The target is quinol monooxygenase YgiN from Bacteroidota: MSEQSILRLTMSTTVNPNEWKKLEQFMAAARIAVPKEGDGVLIHECHYNPETFEILFLESYANENELMKHAQAFAPVMNNHKVDWKINRIDLLGNYSDEIFAMMKGMANGAAVNLYKKVFKNK

The starting nanobody, numbered sequentially along its chain, is: EVQLVESGGGLVQPGGSLRLSCAASGFRFGFYVMSWVRQAPGKGLEWVATIDLGGDTTDYVDSVQGRFTISRDNAKKSLYLQMNSLRAEDTAVYYCARGYPYSRGDLSALDKRGQGTLVTVSS

Co-folded model of the target and the binder:
Amino acid sequence: MSEQSILRLTMSTTVNPNEWKKLEQFMAAARIAVPKEGDGVLIHECHYNPETFEILFLESYANENELMKHAQAFAPVMNNHKVDWKINRIDLLGNYSDEIFAMMKGMANGAAVNLYKKVFKNK
Amino acid sequence: EVQLVESGGGLVQPGGSLRLSCAASGFRFGFYVMSWVRQAPGKGLEWVATIDLGGDTTDYVDSVQGRFTISRDNAKKSLYLQMNSLRAEDTAVYYCARGYPYSRGDLSALDKRGQGTLVTVSS
């Protein structure tokens, strides 16, 4: 797989503390589902800031086809565990097509979606 | 360019069946939630059915539940609506529509719609 095709992103969200049980159920379901998707999902991590209630998702995919396969495979988790998220911003790193960039903007529902080109990678 | 082209409409007697098709082009079909919406003569748009990216999750308006079946074939970039036990109230122009991943099945979540195909249910 080509380093040029690897996609990386972060998604910052906020979840009301009274939604925390739903968030825990969502995360438990995601931890079961994502490992079953195979090697095209390179990174899929969830990080929490307890001072701000921000949830930061860190994701990486081998290419756009693998990102699309993840979206299809992850749909049951999203449908069965509806957390009331506020999307704060999405940062896209890599060579995203215009279609995927437009799709991310649609999903962000008015939040900023930023594209970043790679400058270097040491390891 | 994004195109959605509906077909399969026509005149049918009450109790009859029709199968609508929608041919999609210009976008990665499998990365979008797809819906059927309809507009009866002189009325506003009504959401009818929605199917998720992989085809595993469907939802329907109550008035068609059990009679209509939405399906998709991502390899053929096609969306379908099997309509059985048709009633006069089902008379409408039916539109194929796309939405962003994980969007809910309602009119506000749709970003593109075709030109429609007319279904007339009459004795």
């Amino acid at each position: 797989m080509s380093e040029q095709s690897i996609l990386r992103l972060t998604m910052s969200t906020t979840v009301n503390p009274n939604e925390w049980k739903k968030l825990e159920q969502f995360m438990a379901a995601a931890r079961i589902a994502v490992p079953k998707e195979g090697d095209g999902v390179l990174i899929h991590e969830c990080h929490y800031n307890p001072e701000t209630f921000e949830i930061l998702f860190l994701e990486s995919y081998a290419n756009e086809n693998e990102l699309m396969k993840h979206a299809q495979a992850f749909a049951p988790v999203m449908n069965n565990h509806k957390v009331d998220w506020k999307i704060n911003r999405i940062d896209l790193l890599g060579n995203y097509s215009d279609e995927i960039f437009a799709m991310m903007k649609g999903m962000a529902n008015g939040a900023a979606v930023n594209l970043y080109k790679k400058v270097f990678k040491n390891k | 360019e994004v195109q959605l082209v509906e077909s399969g409409g026509g005149l049918v007697q009450p109790g009859g069946s029709l199968r609508l098709s929608c041919a999609a082009s210009g976008f990665r079909f499998g990365f979008y939630v797809m819906s059927w919406v309809r507009q009866a003569p002189g009325k506003g748009l009504e959401w009818v059915a929605t199917i998720d990216l992989g085809g595993d999750t469907t939802d329907y308006v109550d008035s068609v539940q059990g009679r209509f079946t939405i399906s998709r074939d991502n390899a053929k970039k096609s969306l379908y609506l099997q309509m059985n036990s048709l009633r006069a109230e089902d008379t409408a122009v039916y539109y194929c529509a796309r939405g962003y991943p994980y969007s809910r099945g309602d009119l506000s979540a749709l970003d593109k719609r075709g030109q429609g195909t007319l279904v007339t249910v009459s004795s």

All structures and binding outcomes here are computed predictions, not experimental measurements.

What happens with the mutation R28N, when the binder's R28, in CDR1, forms salt bridges with the target's E64 and E99 and rests against M68? The design ranks lower, so the starting sequence remains the reference. The variant cannot be placed reliably on the target. In this setting, a short, neutral asparagine probably cannot replace arginine's reach to two acidic side chains.

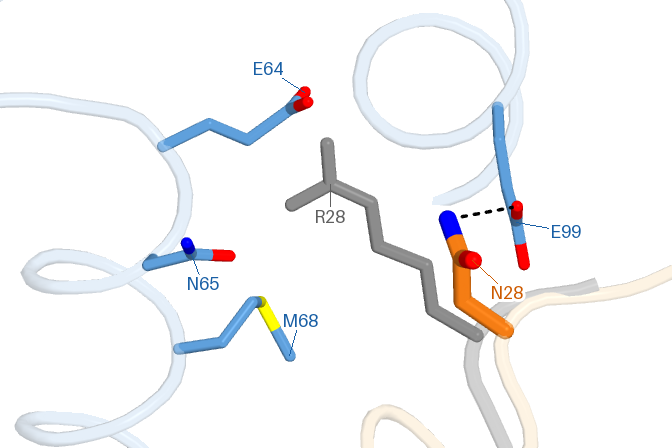
R28N is shown near target E64, M68 and E99, with the old side chain gray, the new one orange and target residues blue. Dashes in these pictures mark polar contacts in a single prediction; the text follows the consensus of the predictions, so the two can differ.

How does D52W fare in CDR2, where the aspartate hydrogen-bonds to the target's N79? It ranks far lower, and no dependable binding arrangement emerges. The large indole may fit poorly where a small polar group sat.

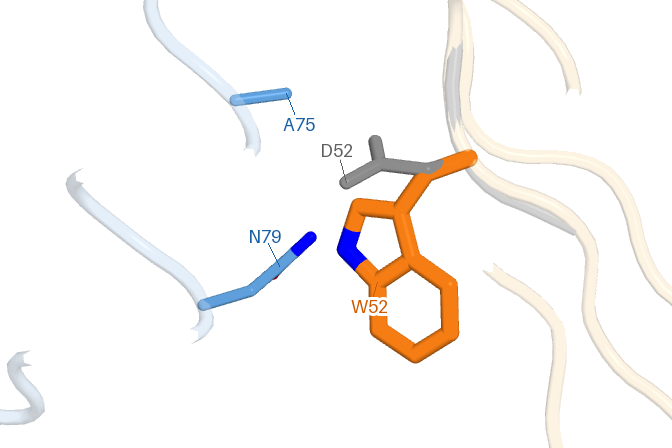
D52W is shown beside target A75 and N79, with the variant laid onto the earlier design's pose.

What if serine replaces that partner of target N79, with D52S joined by R104K at a CDR3 position that has no stable target contact? The pair ranks lower, and its placement is uncertain. Serine can hydrogen-bond but lacks aspartate's reach and charge, which may matter, although the two mutations cannot be judged separately.

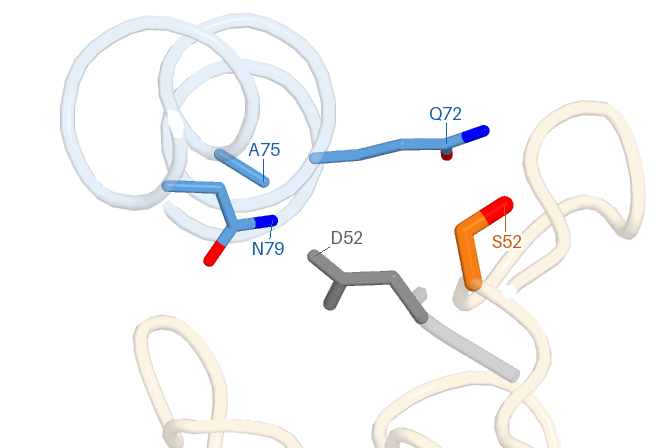
D52S appears with target Q72, A75 and N79.

What about G30L with L53H, given that the backbone of G30 in CDR1 hydrogen-bonds to target Q72, and L53 in CDR2 lies against target A71 and Q72? This round ranks far lower and yields no trustworthy contacts. Leucine could restrict a backbone shape that glycine allows, or histidine could disturb a nonpolar contact.

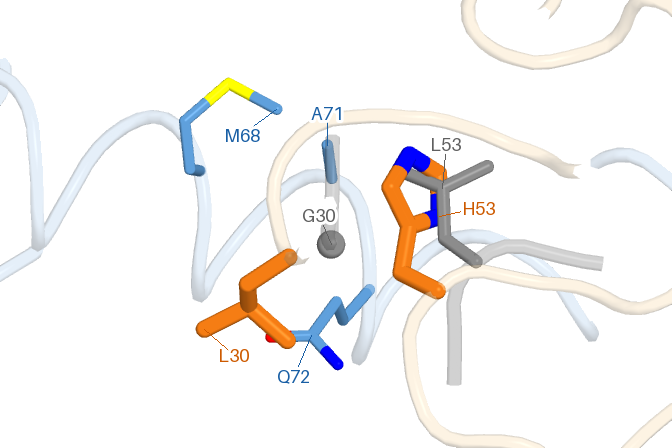
L53H and G30L are drawn with target M68, A71 and Q72.

What does D52G do, removing the side chain that bonds to target N79? The result ranks far lower, with no clear position on the target. Bulk alone therefore cannot explain the results at binder position 52. Losing aspartate's polar interactions is a plausible common cause, and glycine may also loosen the loop.

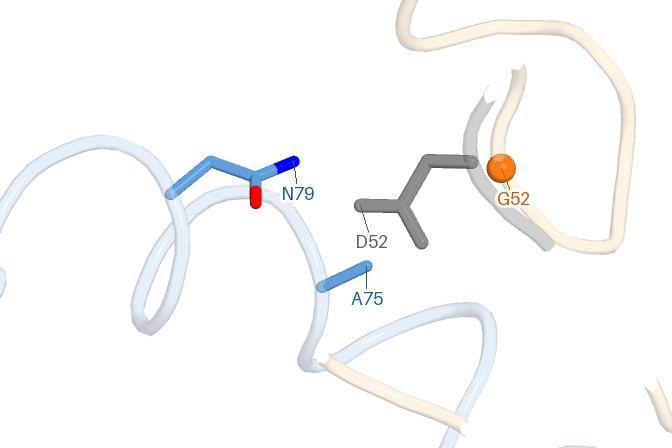
D52G is seen alongside target A75 and N79.

And L53P, which changes the leucine lying against target A71 and Q72? It ranks lower than the reference, leaving the complex poorly defined. Proline constrains the backbone and offers less reach, so it may present CDR2 less well to the target helix.

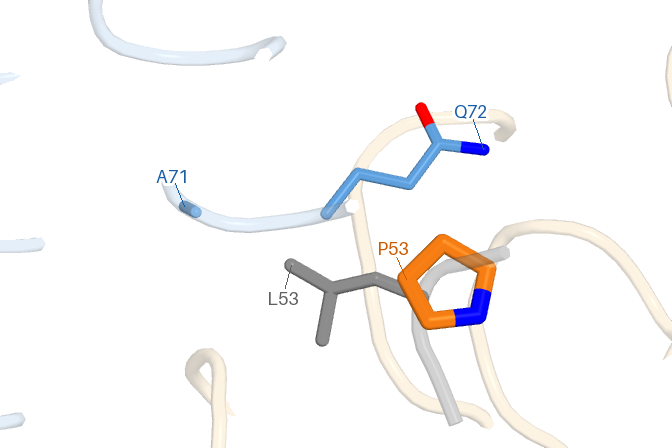
L53P is shown with target A71 and Q72.

How do F31W and G54D fare together, when F31 in CDR1 nestles among target L67, M68, A71, I100 and M103, while G54 in CDR2 makes no lasting contact? The design ranks higher and becomes the reference, carrying both mutations forward.

W31 sits against target M68, E99 and I100, D54 meets target Q72, and the binder's D52 gains a hydrogen bond to that same glutamine. In exchange, the binder gives up R28's salt bridge to E64, G30's backbone bond to Q72 and L53's contact with A71. A broader ring and more polar partners for Q72 may outweigh those losses, but neither mutation can take sole credit.

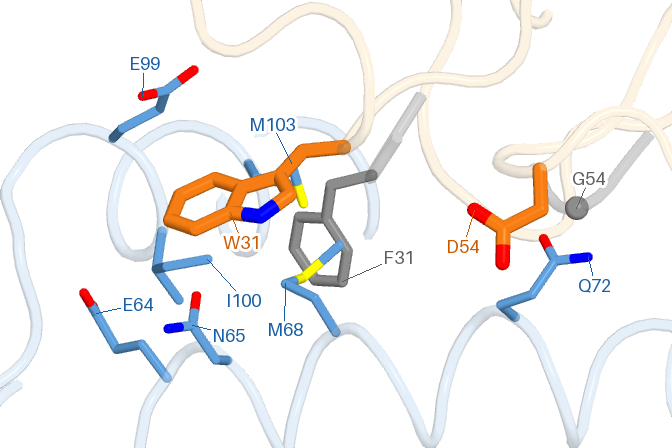
F31W and G54D appear among target residues including M68, Q72, E99 and I100.

What does R28N do on this reference, where R28 touches target E99 and bonds to it through the backbone, if it comes with A109S at a CDR3 site without steady target contact? Now the design ranks far higher, and both mutations enter the reference. N28 keeps those contacts and adds a side-chain hydrogen bond to E99, while S109 remains unengaged.

With the bridge to target E64 already gone, a compact amide may suit this spot better than a long arginine. S109 could also help indirectly. Either way, a mutation that ranks lower alone can belong to a higher-ranking combination.

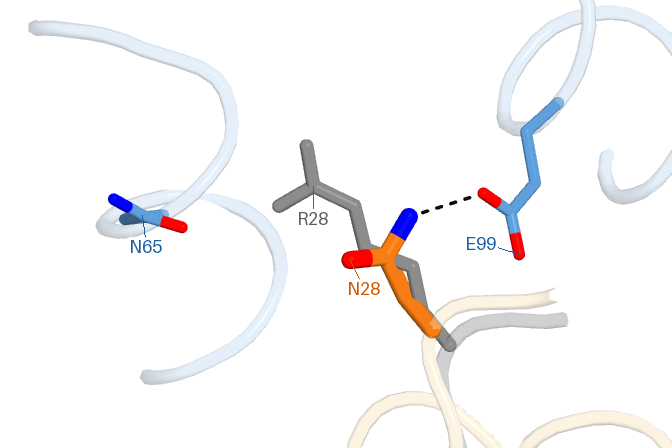
R28N is drawn beside target N65 and E99.

What follows from F27N in CDR1, where the phenylalanine only grazes target E99? The variant ranks lower. N27 makes no steady contact, and target E99 loses its backbone bond with N28 and its close fit against N28 and Y32. Elsewhere, the binder's D52 and T57 gain hydrogen bonds to target N79, and L53 regains target A71. This shift suggests that F27 helps position CDR1.

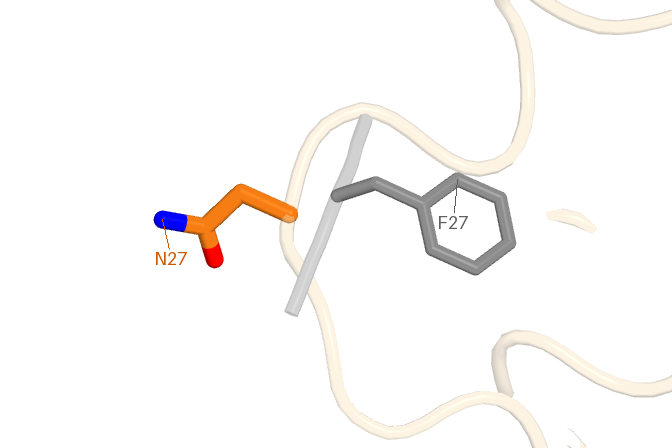
F27N is shown with the old binder laid onto the new pose and no target residue close enough to be drawn.

What if F27M changes that same lightly touching residue while Y100V replaces a CDR3 ring lying across target M103, G106 and M107? The combination ranks lower. M27 still brushes target E99, and V100 touches the same residues as the tyrosine, so the contacts do not explain the drop.

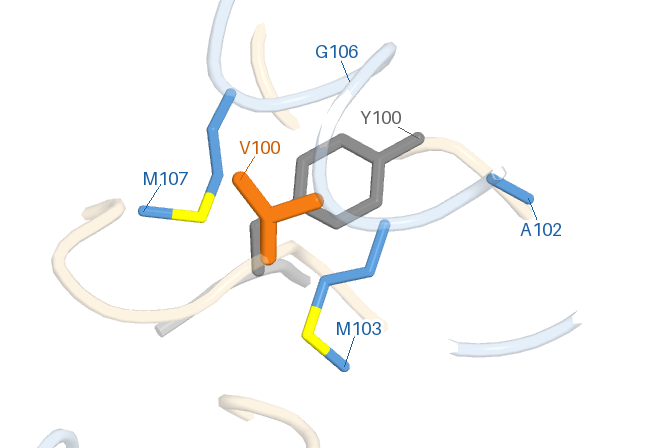
Y100V appears with target A102, M103, G106 and M107.

Where do W31H and D54Y lead, given that W31 contacts target M68, E99 and I100, and D54 now hydrogen-bonds to target Q72? The design ranks far lower and has no reliable placement. Histidine offers less nonpolar surface, and tyrosine puts a bulky ring in place of a compact acceptor. Either could be responsible.

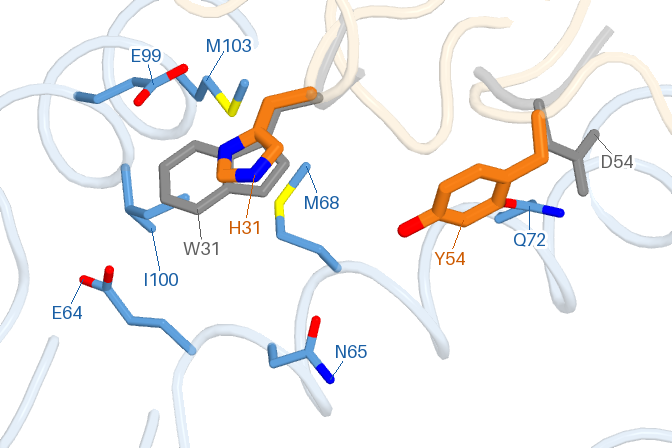
W31H and D54Y are shown among target residues including M68, Q72, E99 and I100.

What is the effect of Y32F in CDR1, where tyrosine hydrogen-bonds to target E99 and leans on E99 and M103? It ranks far lower, with the binding geometry unresolved. Because only the hydroxyl is removed, its bond to the glutamate is probably an important anchor.

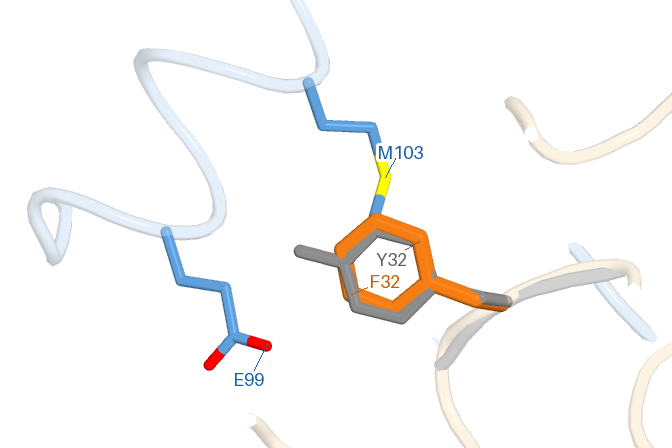
Y32F is seen with target E99 and M103.

How about N28D, given that the binder's asparagine bonds to target E99 through both backbone and side chain? This mutation ranks far lower, and no convincing complex is predicted. Aspartate has nearly the same shape, but it lacks the amide donor and likely repels the glutamate.

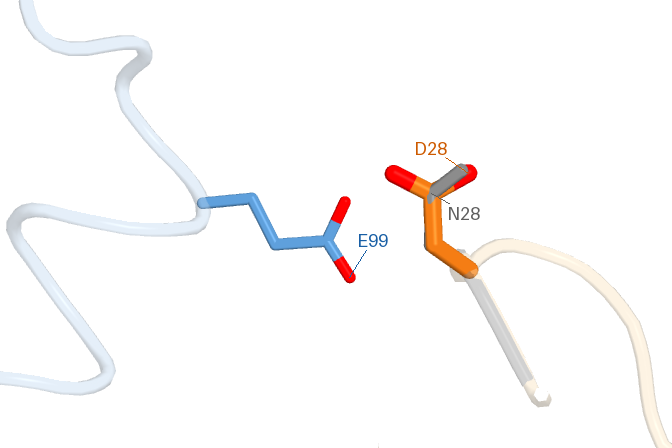
N28D is shown beside target E99, with the variant laid onto the earlier design's pose.

What comes of pairing D54Y with Y100R, changing a hydrogen-bond partner of target Q72 and the ring over target M103, G106 and M107? The pair ranks far lower, and its contacts cannot be assigned with confidence. Arginine's charge may suit that nonpolar patch poorly, but D54Y also appears in an earlier steep drop, and neither is tested alone.

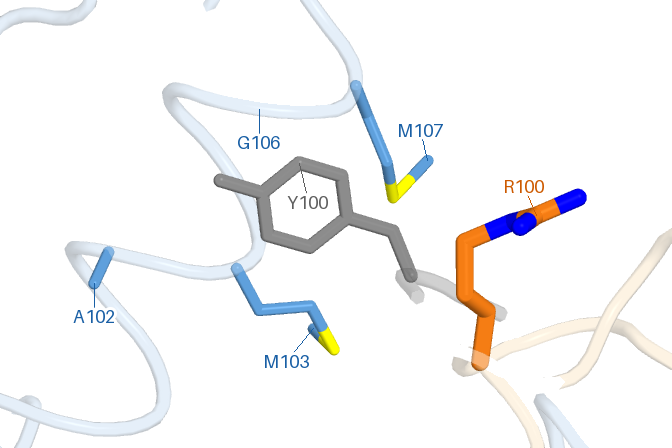
Y100R is drawn with target A102, M103, G106 and M107.

What does D56S bring to CDR2, where the aspartate has no consistent contact with the target? The design ranks higher and takes over as the reference. S56 forms a hydrogen bond to target Q72, a likely source of the gain. Removing a negative charge near the binder's D52 and D54 may also ease repulsion within the loop.

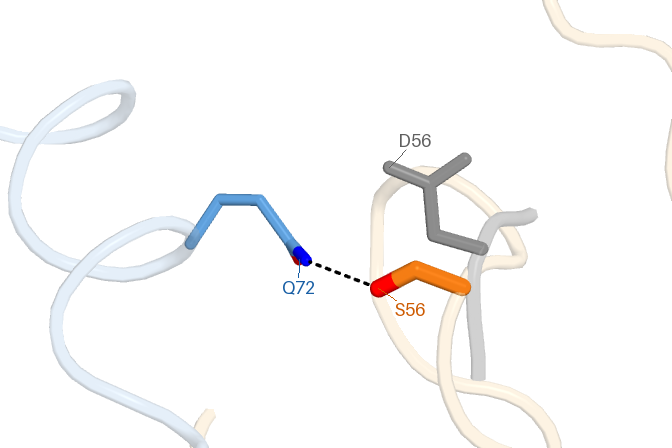
D56S appears next to target Q72.

And P101K in CDR3, where proline rests on target M103? It ranks far lower, with no well-defined placement, so proline stays. A flexible, charged lysine probably gives up both the loop's rigidity and a good match to methionine.

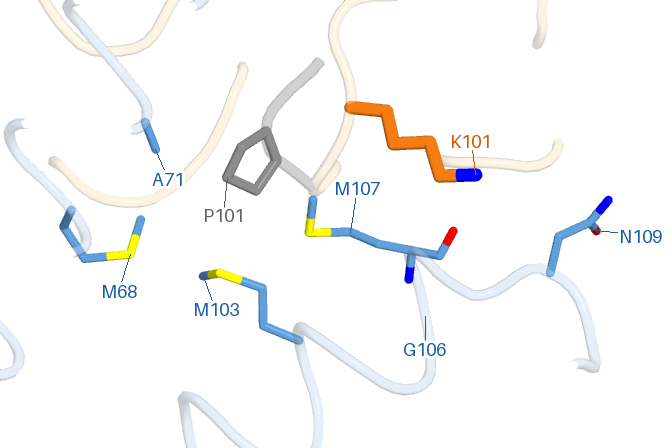
P101K is shown near target residues including M103, G106 and M107, with the variant laid onto the earlier design's pose.

The best design overall carries R28N, F31W, G54D, D56S and A109S, ranks far higher than the start and has a confidently predicted interface: EVQLVESGGGLVQPGGSLRLSCAASGFNFGWYVMSWVRQAPGKGLEWVATIDLDGSTTDYVDSVQGRFTISRDNAKKSLYLQMNSLRAEDTAVYYCARGYPYSRGDLSSLDKRGQGTLVTVSS

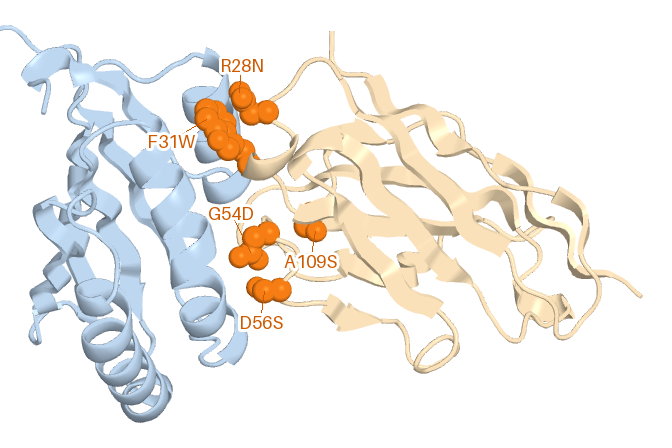
The whole final complex is shown with the target pale blue, the binder pale orange and the side chains that differ from the start as orange spheres.

So what does this target want from a binder? The predictions favor hydrogen bonds focused on target E99 and Q72, with rings covering the neighboring methionine-rich surface. For E99, they favor neutral donors, the amide of binder N28 and the hydroxyl of Y32. For Q72, they favor the short polar side chains of binder D52, D54 and S56, with L53 adding a backbone bond and close contact.

Among the rings, binder W31 covers target M68 and I100, Y100 and P101 meet target M103, and F27 seems to support CDR1. The binder's Y102, never varied, bonds to the backbone of target A71 and lies against target F74, A75, M78 and M107.

The predictions disfavor an acid at binder position 28, losing the hydroxyl at 32, replacing F27, proline at 53 and lysine at 101, as well as replacing D52 in the starting design. Less certainly, since the evidence comes from paired mutations, they disfavor a small polar ring at 31, bulk at 30 or 54, histidine at 53, and valine or arginine at 100.